# Mutating a nanobody against an N-acetyltransferase

The target was [ribosomal protein bS18]-alanine N-acetyltransferase from Rhodobacterales.

Target sequence: MTPEALAALTHRAYRHLTPWSAAQFSQSLSNPHSLLATTEHAFVLGQIIVDEAEILALATDPDRQRTGEASRALTAFHTQAAARGATRVFLEVAAANDAARAFYSGQGYTRVGLRRAYYPRPDGTRDDAVIMSRSLP

Starting nanobody, numbered sequentially rather than by an antibody scheme: QVQLQESGGGLVQAGGSLRLSCAGSGRPLINIDMAWFRQAPGKEREFVSSIEAFFGTTVYRDSVKGRFTIARDNAANAVYLQMNSLKPEDTAVYYCAAERRLRGEEYWGQGTQVTVSS

The two are predicted to dock like this:
Amino acid sequence: MTPEALAALTHRAYRHLTPWSAAQFSQSLSNPHSLLATTEHAFVLGQIIVDEAEILALATDPDRQRTGEASRALTAFHTQAAARGATRVFLEVAAANDAARAFYSGQGYTRVGLRRAYYPRPDGTRDDAVIMSRSLP
Amino acid sequence: QVQLQESGGGLVQAGGSLRLSCAGSGRPLINIDMAWFRQAPGKEREFVSSIEAFFGTTVYRDSVKGRFTIARDNAANAVYLQMNSLKPEDTAVYYCAAERRLRGEEYWGQGTQVTVSS
């Protein structure tokens, strides 16, 4: 899947995040630590650094949700990450994104931290991120 | 686990330039947030600049904006601070710092002296 195809999919799929541009995907994929796992209609992009993996982006075609594509892409990512020596996977998810948090919880992830936003929003709220993790395999 | 080694400090006349380097070992810096701090004698350590891991978002202390530039070189496993238009007020020991954000761990170098003469 090309950087343009990844960007197009995220523009269609994301409701809680700013979608990455094709240039941002290209920059990430040029990184030798990157790992992209895909199915026909979903992807997981992350990095493997020594013994740790991090998920940077995950998306499923909104017309193919609830078909198991995201779960299969994530399983492929875990398998390939473990083959590269990762023993844990980390990710950040917006605290307000209940659907994503429920999805990752169903995939064996647990909350391991919280990053508080350092910058207030115009409405006075703060953007928090929940850090989730699981062991591999 | 992460070791940081600063270099490139020295004595320079006001208006001059220096380039500080921070070499990392033990772990790649590519997914680690990096920063420069400085401490002048008798003063508290203060933030100078930072660069985030992914898309390289930079932040600068107001007094150095437009004069200092932070850059990351993942191939060299290093971070740099280009310091231009140096002033005597910039005289300090400069420290490189790393934060493994997913683990909440901080690492610090031993510092490099920058002295700006009038």
């Amino acid at each position: 899947m090309t950087p343009e195809a990844l960007a197009a999919l995220t523009h269609r799929a994301y409701r809680h995040l700013t979608p990455w541009s094709a240039a941002q995907f290209s920059q990430s994929l040029s990184n030798p630590h990157s790992l992209l796992a895909t199915t026909e209609h979903a992807f997981v992009l992350g990095q493997i650094i020594v013994d740790e993996a991090e998920i940077l982006a995950l998306a499923t075609d909104p017309d193919r949700q609830r078909t198991g594509e995201a779960s299969r892409a994530l399983t492929a990512f875990h398998t390939q990450a473990a083959a590269r020596g990762a023993t844990r996977v980390f990710l950040e998810v917006a605290a307000a994104n209940d659907a994503a948090r429920a999805f990752y919880s169903g995939q064996g992830y647990t909350r391991v931290g919280l990053r508080r936003a350092y910058y207030p929003r115009p409405d006075g709220t703060r953007d928090d991120a929940v850090i989730m993790s699981r062991s591999l395999p | 686990q992460v070791q940081l080694q600063e270099s490139g400090g020295g004595l320079v006349q006001a208006g001059g330039s220096l380039r500080l380097s921070c070499a990392g070992s033990g772990r790649p810096l590519i997914n680690i947030d990096m920063a420069w701090f400085r401490q002048a004698p008798g003063k508290e350590r203060e933030f100078v600049s930072s660069i985030e891991a992914f898309f390289g978002t930079t932040v600068y202390r107001d007094s150095v904006k437009g004069r200092f530039t932070i850059a990351r070189d993942n191939a060299a496993n290093a971070v740099y601070l280009q310091m231009n238009s140096l002033k005597p007020e910039d005289t300090a020991v400069y420290y490189c710092a790393a934060e493994r954000r997913l683990r909440g761990e901080e690492y610090w170098g031993q510092g490099t002296q920058v002295t700006v003469s009038s």

All structures and binding outcomes here were predicted by computation, and none was measured.

1. F55→Y, R101→K and R103→N lowered predicted affinity. In the parent, the starting nanobody, F55 lay against target W20 and Q24, R101 formed salt bridges with target E54 and E92, and R103 formed one with target E52. The variant had no reliable pose, and no single mutation could be blamed.

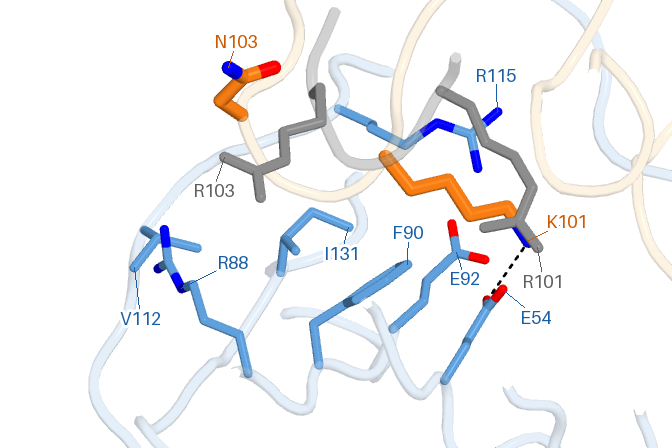
R101→K and R103→N near target E54, F90 and E92, with old side chains gray, new ones orange and target residues blue. Dashes in these pictures mark polar contacts in a single prediction; the description keeps to bonds found in a majority of the models.

2. R103→I alone made binding far less likely, by the model. This CDR3 arginine had paired with target E52 while resting on F90, and without it the nanobody could not be placed confidently. Isoleucine offers hydrophobic surface but no charge, suggesting that the salt bridge mattered.

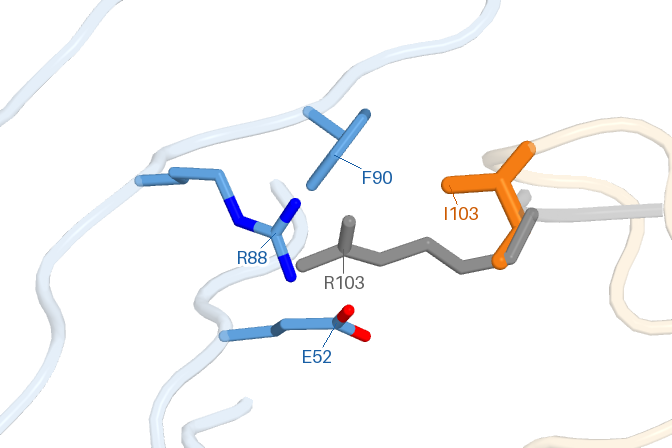
R103→I with target E52, R88 and F90.

3. G104→Q raised predicted affinity and became the parent. Glycine had made no stable contact, whereas glutamine hydrogen-bonded to the backbone of target L114 and packed against I131. Its amide probably suited the edge of this strand, where main-chain groups can take a partner.

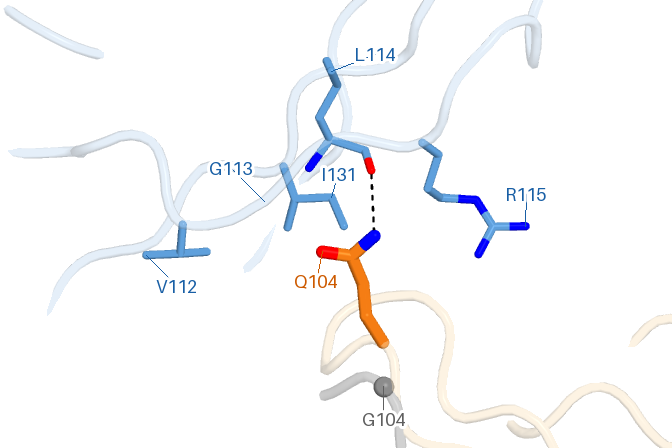
G104→Q with target G113, L114 and I131.

4. R101→K left predicted affinity about the same and was not kept. Lysine lost the salt bridges to target E54 and E92, stayed against R115 and gained a hydrogen bond to Y118. Those bridges were apparently replaceable, at least with the positive charge retained.

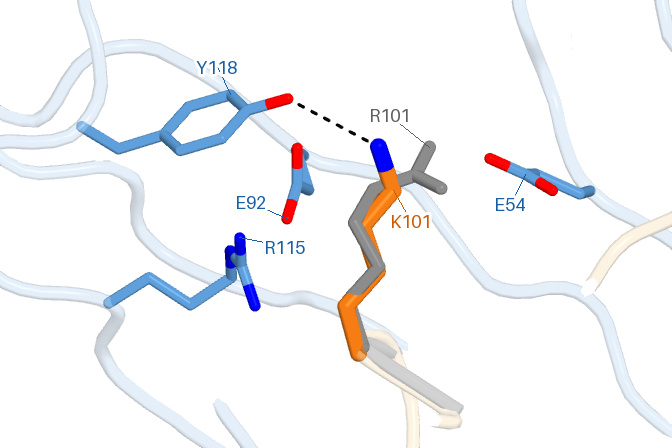
R101→K with target E54, E92, R115 and Y118.

5. P28→V, E99→Q and L102→N were far inferior by the score. P28 in CDR1 had touched target I49 and V50, E99 had paired with target R115, and L102 had packed against target E54, F90, E92 and I131. With no dependable pose, the contacts could not show which change was costly.

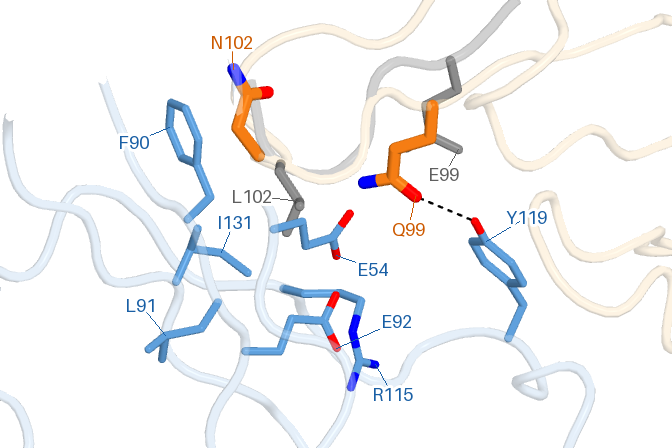
L102→N and E99→Q near target E54, F90, E92 and R115.

6. With R27→E and I30→S, predicted affinity fell sharply. R27 had bridged to target D51 and E52 and hydrogen-bonded to the I49 backbone, while I30 covered target H33 and I49. No convincing pose emerged. Placing an acid beside acids and removing a hydrophobic contact could each have contributed.

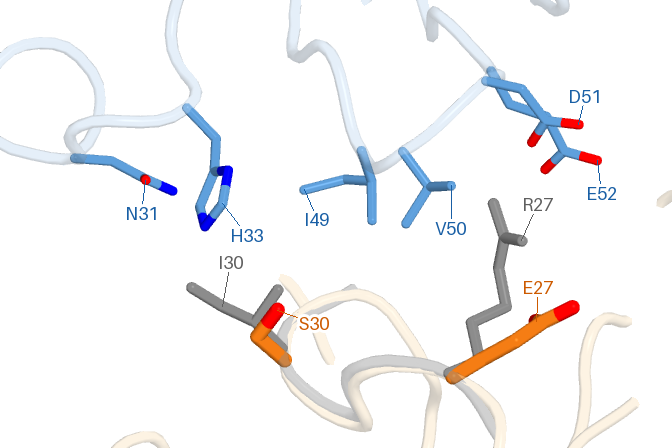
R27→E and I30→S, laid onto the parent's pose, near target H33, I49, D51 and E52.

7. F54→L and E99→D were superior by the score, and both were carried forward. In CDR2, phenylalanine had packed against target Q47 and L56; leucine kept L56 and exchanged Q47 for W20. The shorter D99 lost the salt bridge to target R115. Leucine may have fitted the hydrophobic patch better, but neither mutation was tested alone.

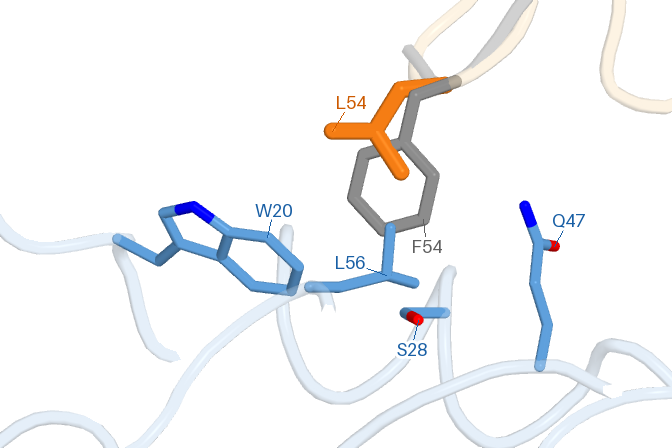
F54→L with target W20, Q47 and L56.

8. By the model, L54→G and R103→L made the nanobody far less likely to bind. Glycine gave up target W20 and L56 and only grazed Q27, which binder F55 now also touched. L103 kept target F90 but lost the E52 salt bridge, consistent with position 103 needing more than packing, though either loss could have hurt.

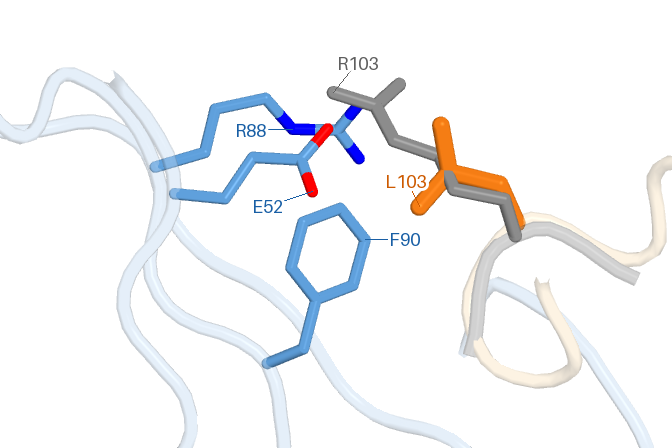
R103→L with target E52, R88 and F90.

9. N31→K, L54→V and R101→K gave much lower predicted affinity. The complex could not be modelled reliably. Binder N31 had rested on target I49, L54 on target W20 and L56, and R101 had paired with target E92. Since R101→K had been neutral in an earlier parent, the other two mutations were the likelier causes.

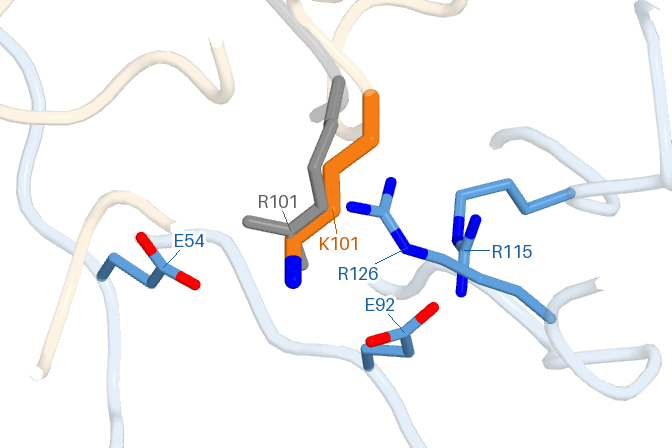
R101→K with target E54, E92 and R115.

10. The variant with N31→T, L102→I and Q104→G was far inferior by the score. The pose shifted: T31 added contacts with target H33 and Q47, and I102 traded target E92 for L91. Glycine lost the hydrogen bond to target L114, and binder R27 left target D51 and E52 for E54. The new contacts apparently did not compensate.

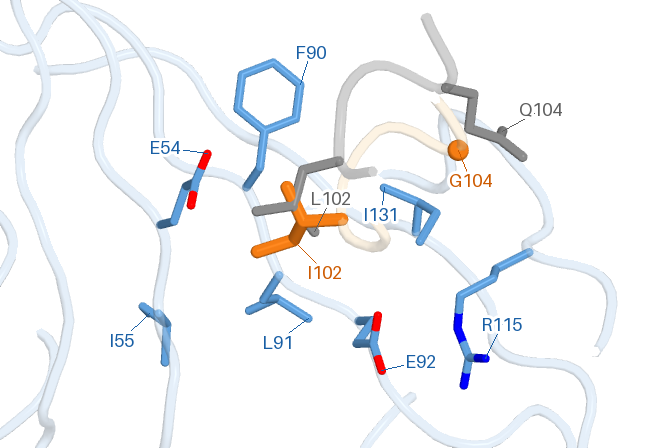
L102→I and Q104→G near target F90, L91, E92 and I131.

11. N31→F, R100→T and R103→I made binding much less likely, by the model. No trustworthy pose was found. Both arginines had formed salt bridges with target E52, and binder N31 had touched target I49. R103→I had been very damaging alone, so this said little about the other two.

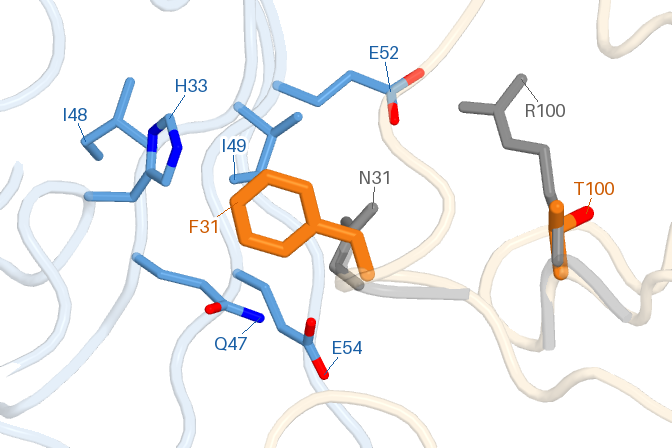
N31→F and R100→T, laid onto the parent's pose, near target I49, E52 and E54.

12. Predicted affinity rose with A97→H, R101→K and L102→N, giving a new parent. Alanine had made no steady contact, but histidine packed against target Y118 and Y119 and hydrogen-bonded to Y119. K101 kept the salt bridge to target E92. N102 stayed on target F90 and hydrogen-bonded to target E54, as binder N31 now did too. Polar partners plausibly suited that carboxylate, although the credit could not be divided.

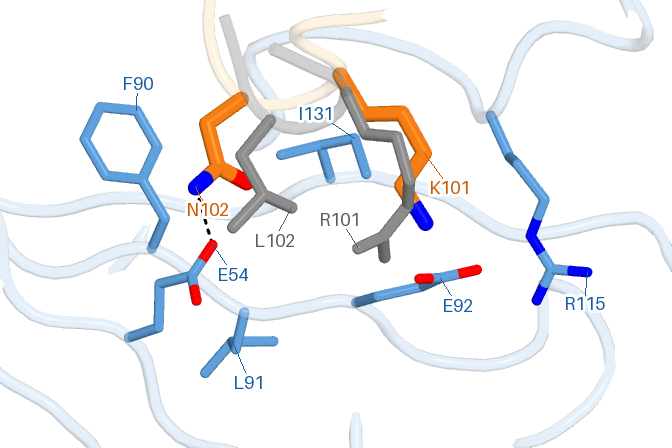
L102→N and R101→K near target E54, F90 and E92.

13. R27→Y and A35→P were far inferior to the parent by the score. Tyrosine reached target V50 and the I49 backbone but lost the salt bridges to D51 and E52. Proline still touched target Y119, while binder D33 and S50 lost their contacts with it. The missing charge, a proline-strained strand, or both might have been responsible.

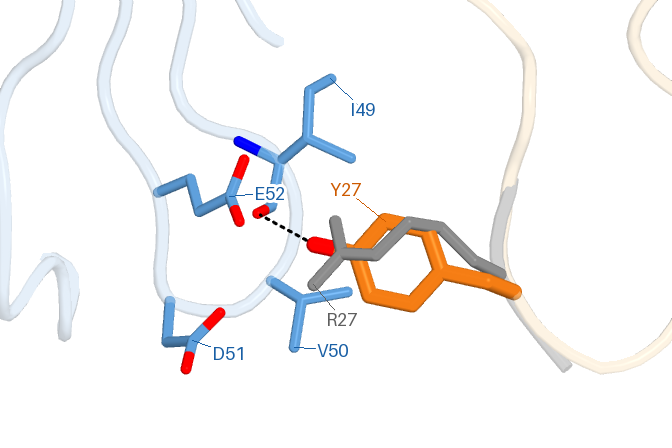
R27→Y with target I49, V50, D51 and E52.

14. Q104→F lowered predicted affinity. Phenylalanine packed along target V112 to R115 and against I131, but could not reproduce glutamine's hydrogen bonds to the target's L114 backbone and R116. Binder N31 also lost target E54. As with the glycine comparison, hydrogen bonding seemed to be what this position rewarded.

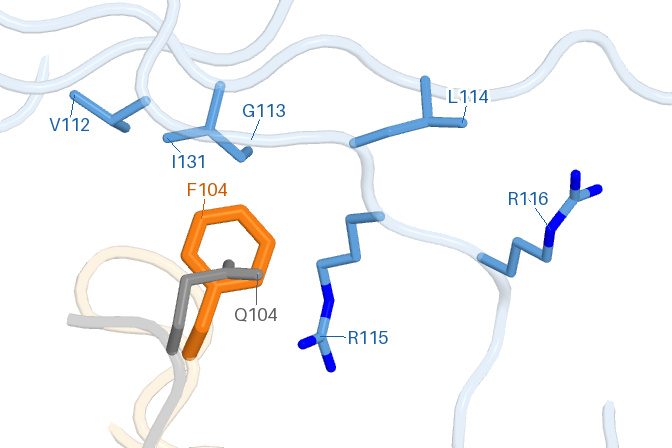
Q104→F with target V112, L114, R116 and I131.

15. I30→T, N31→R and R103→G left the nanobody far less likely to bind, by the model. The pose was too uncertain to interpret. In the parent, binder I30 and N31 had packed against target I49, and N31 had hydrogen-bonded to target E54. Losing R103's bridge to target E52 may have been enough by itself.

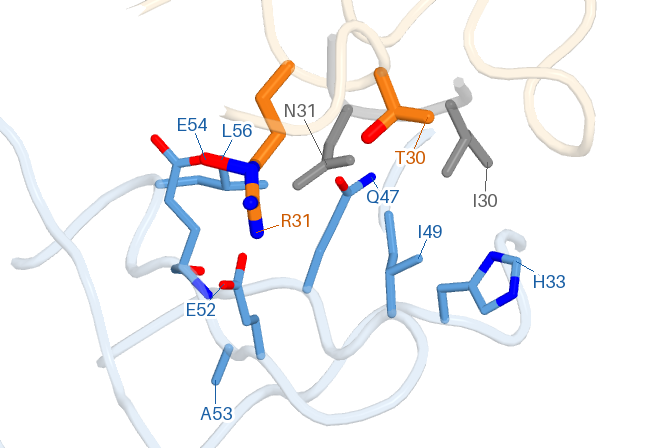
N31→R and I30→T near target H33, I49 and E54.

16. N102→V gave lower predicted affinity. Valine packed against target E54, F90 and E92 but could not hydrogen-bond to E54. Binder N31 lost that glutamate too, and K101 lost its bridge to target E92. Asparagine probably supported this polar network, although it had not rescued the variant in trial 5.

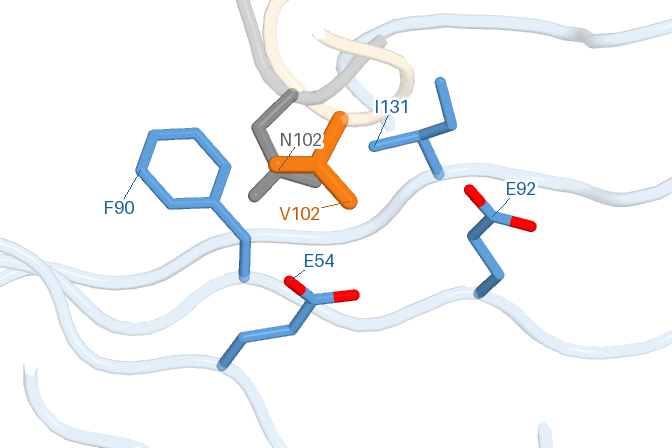
N102→V with target E54, F90 and E92.

17. K101→D was far inferior by the score. Aspartate exchanged the salt bridge with target E92 for one with R115, while binder F37 and V59 lost target Y119 and P122, respectively. Since arginine and lysine had performed alike here, the nearby acids seemed to matter more than the target's arginine.

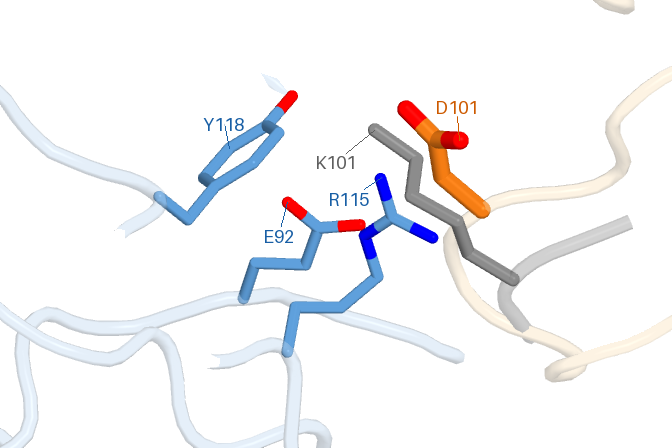
K101→D with target E92, R115 and Y118.

The best design came from trial 12 and carried F54→L, A97→H, E99→D, R101→K, L102→N and G104→Q. Its modelled interface was confident, and its predicted affinity was far higher than at the start.

Final sequence: QVQLQESGGGLVQAGGSLRLSCAGSGRPLINIDMAWFRQAPGKEREFVSSIEALFGTTVYRDSVKGRFTIARDNAANAVYLQMNSLKPEDTAVYYCHADRKNRQEEYWGQGTQVTVSS

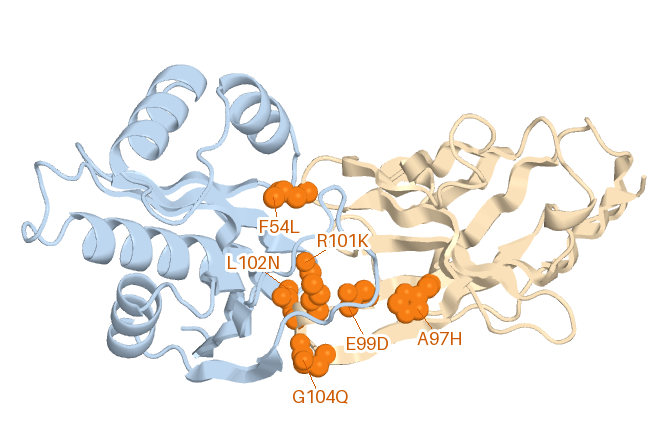
The final complex, with the target pale blue, the binder pale orange and side chains differing from the start as orange spheres.

Above all, the predictions favored positive charge facing the target's acids: binder R27 at D51 and E52, R100 and R103 at E52, and lysine or arginine at 101 beside E92. Single mutations supported this at 101 and 103, while 27 and 100 were changed only in combination. The predictions also favored amides that could hydrogen-bond, with binder N102 at target E54 and Q104 at the target's L114 backbone and R116.

Packing completed the preferred interface. Binder P28, I30 and N31 covered target I49, and L54 and F55 met target W20. Binder H97, with framework F37 and F47, engaged target Y119, though these packing residues were not tested individually. By the model, the changes to avoid were removing R103, putting an acid at 101, and trading the hydrogen bonds at 102 or 104 for hydrophobic contact.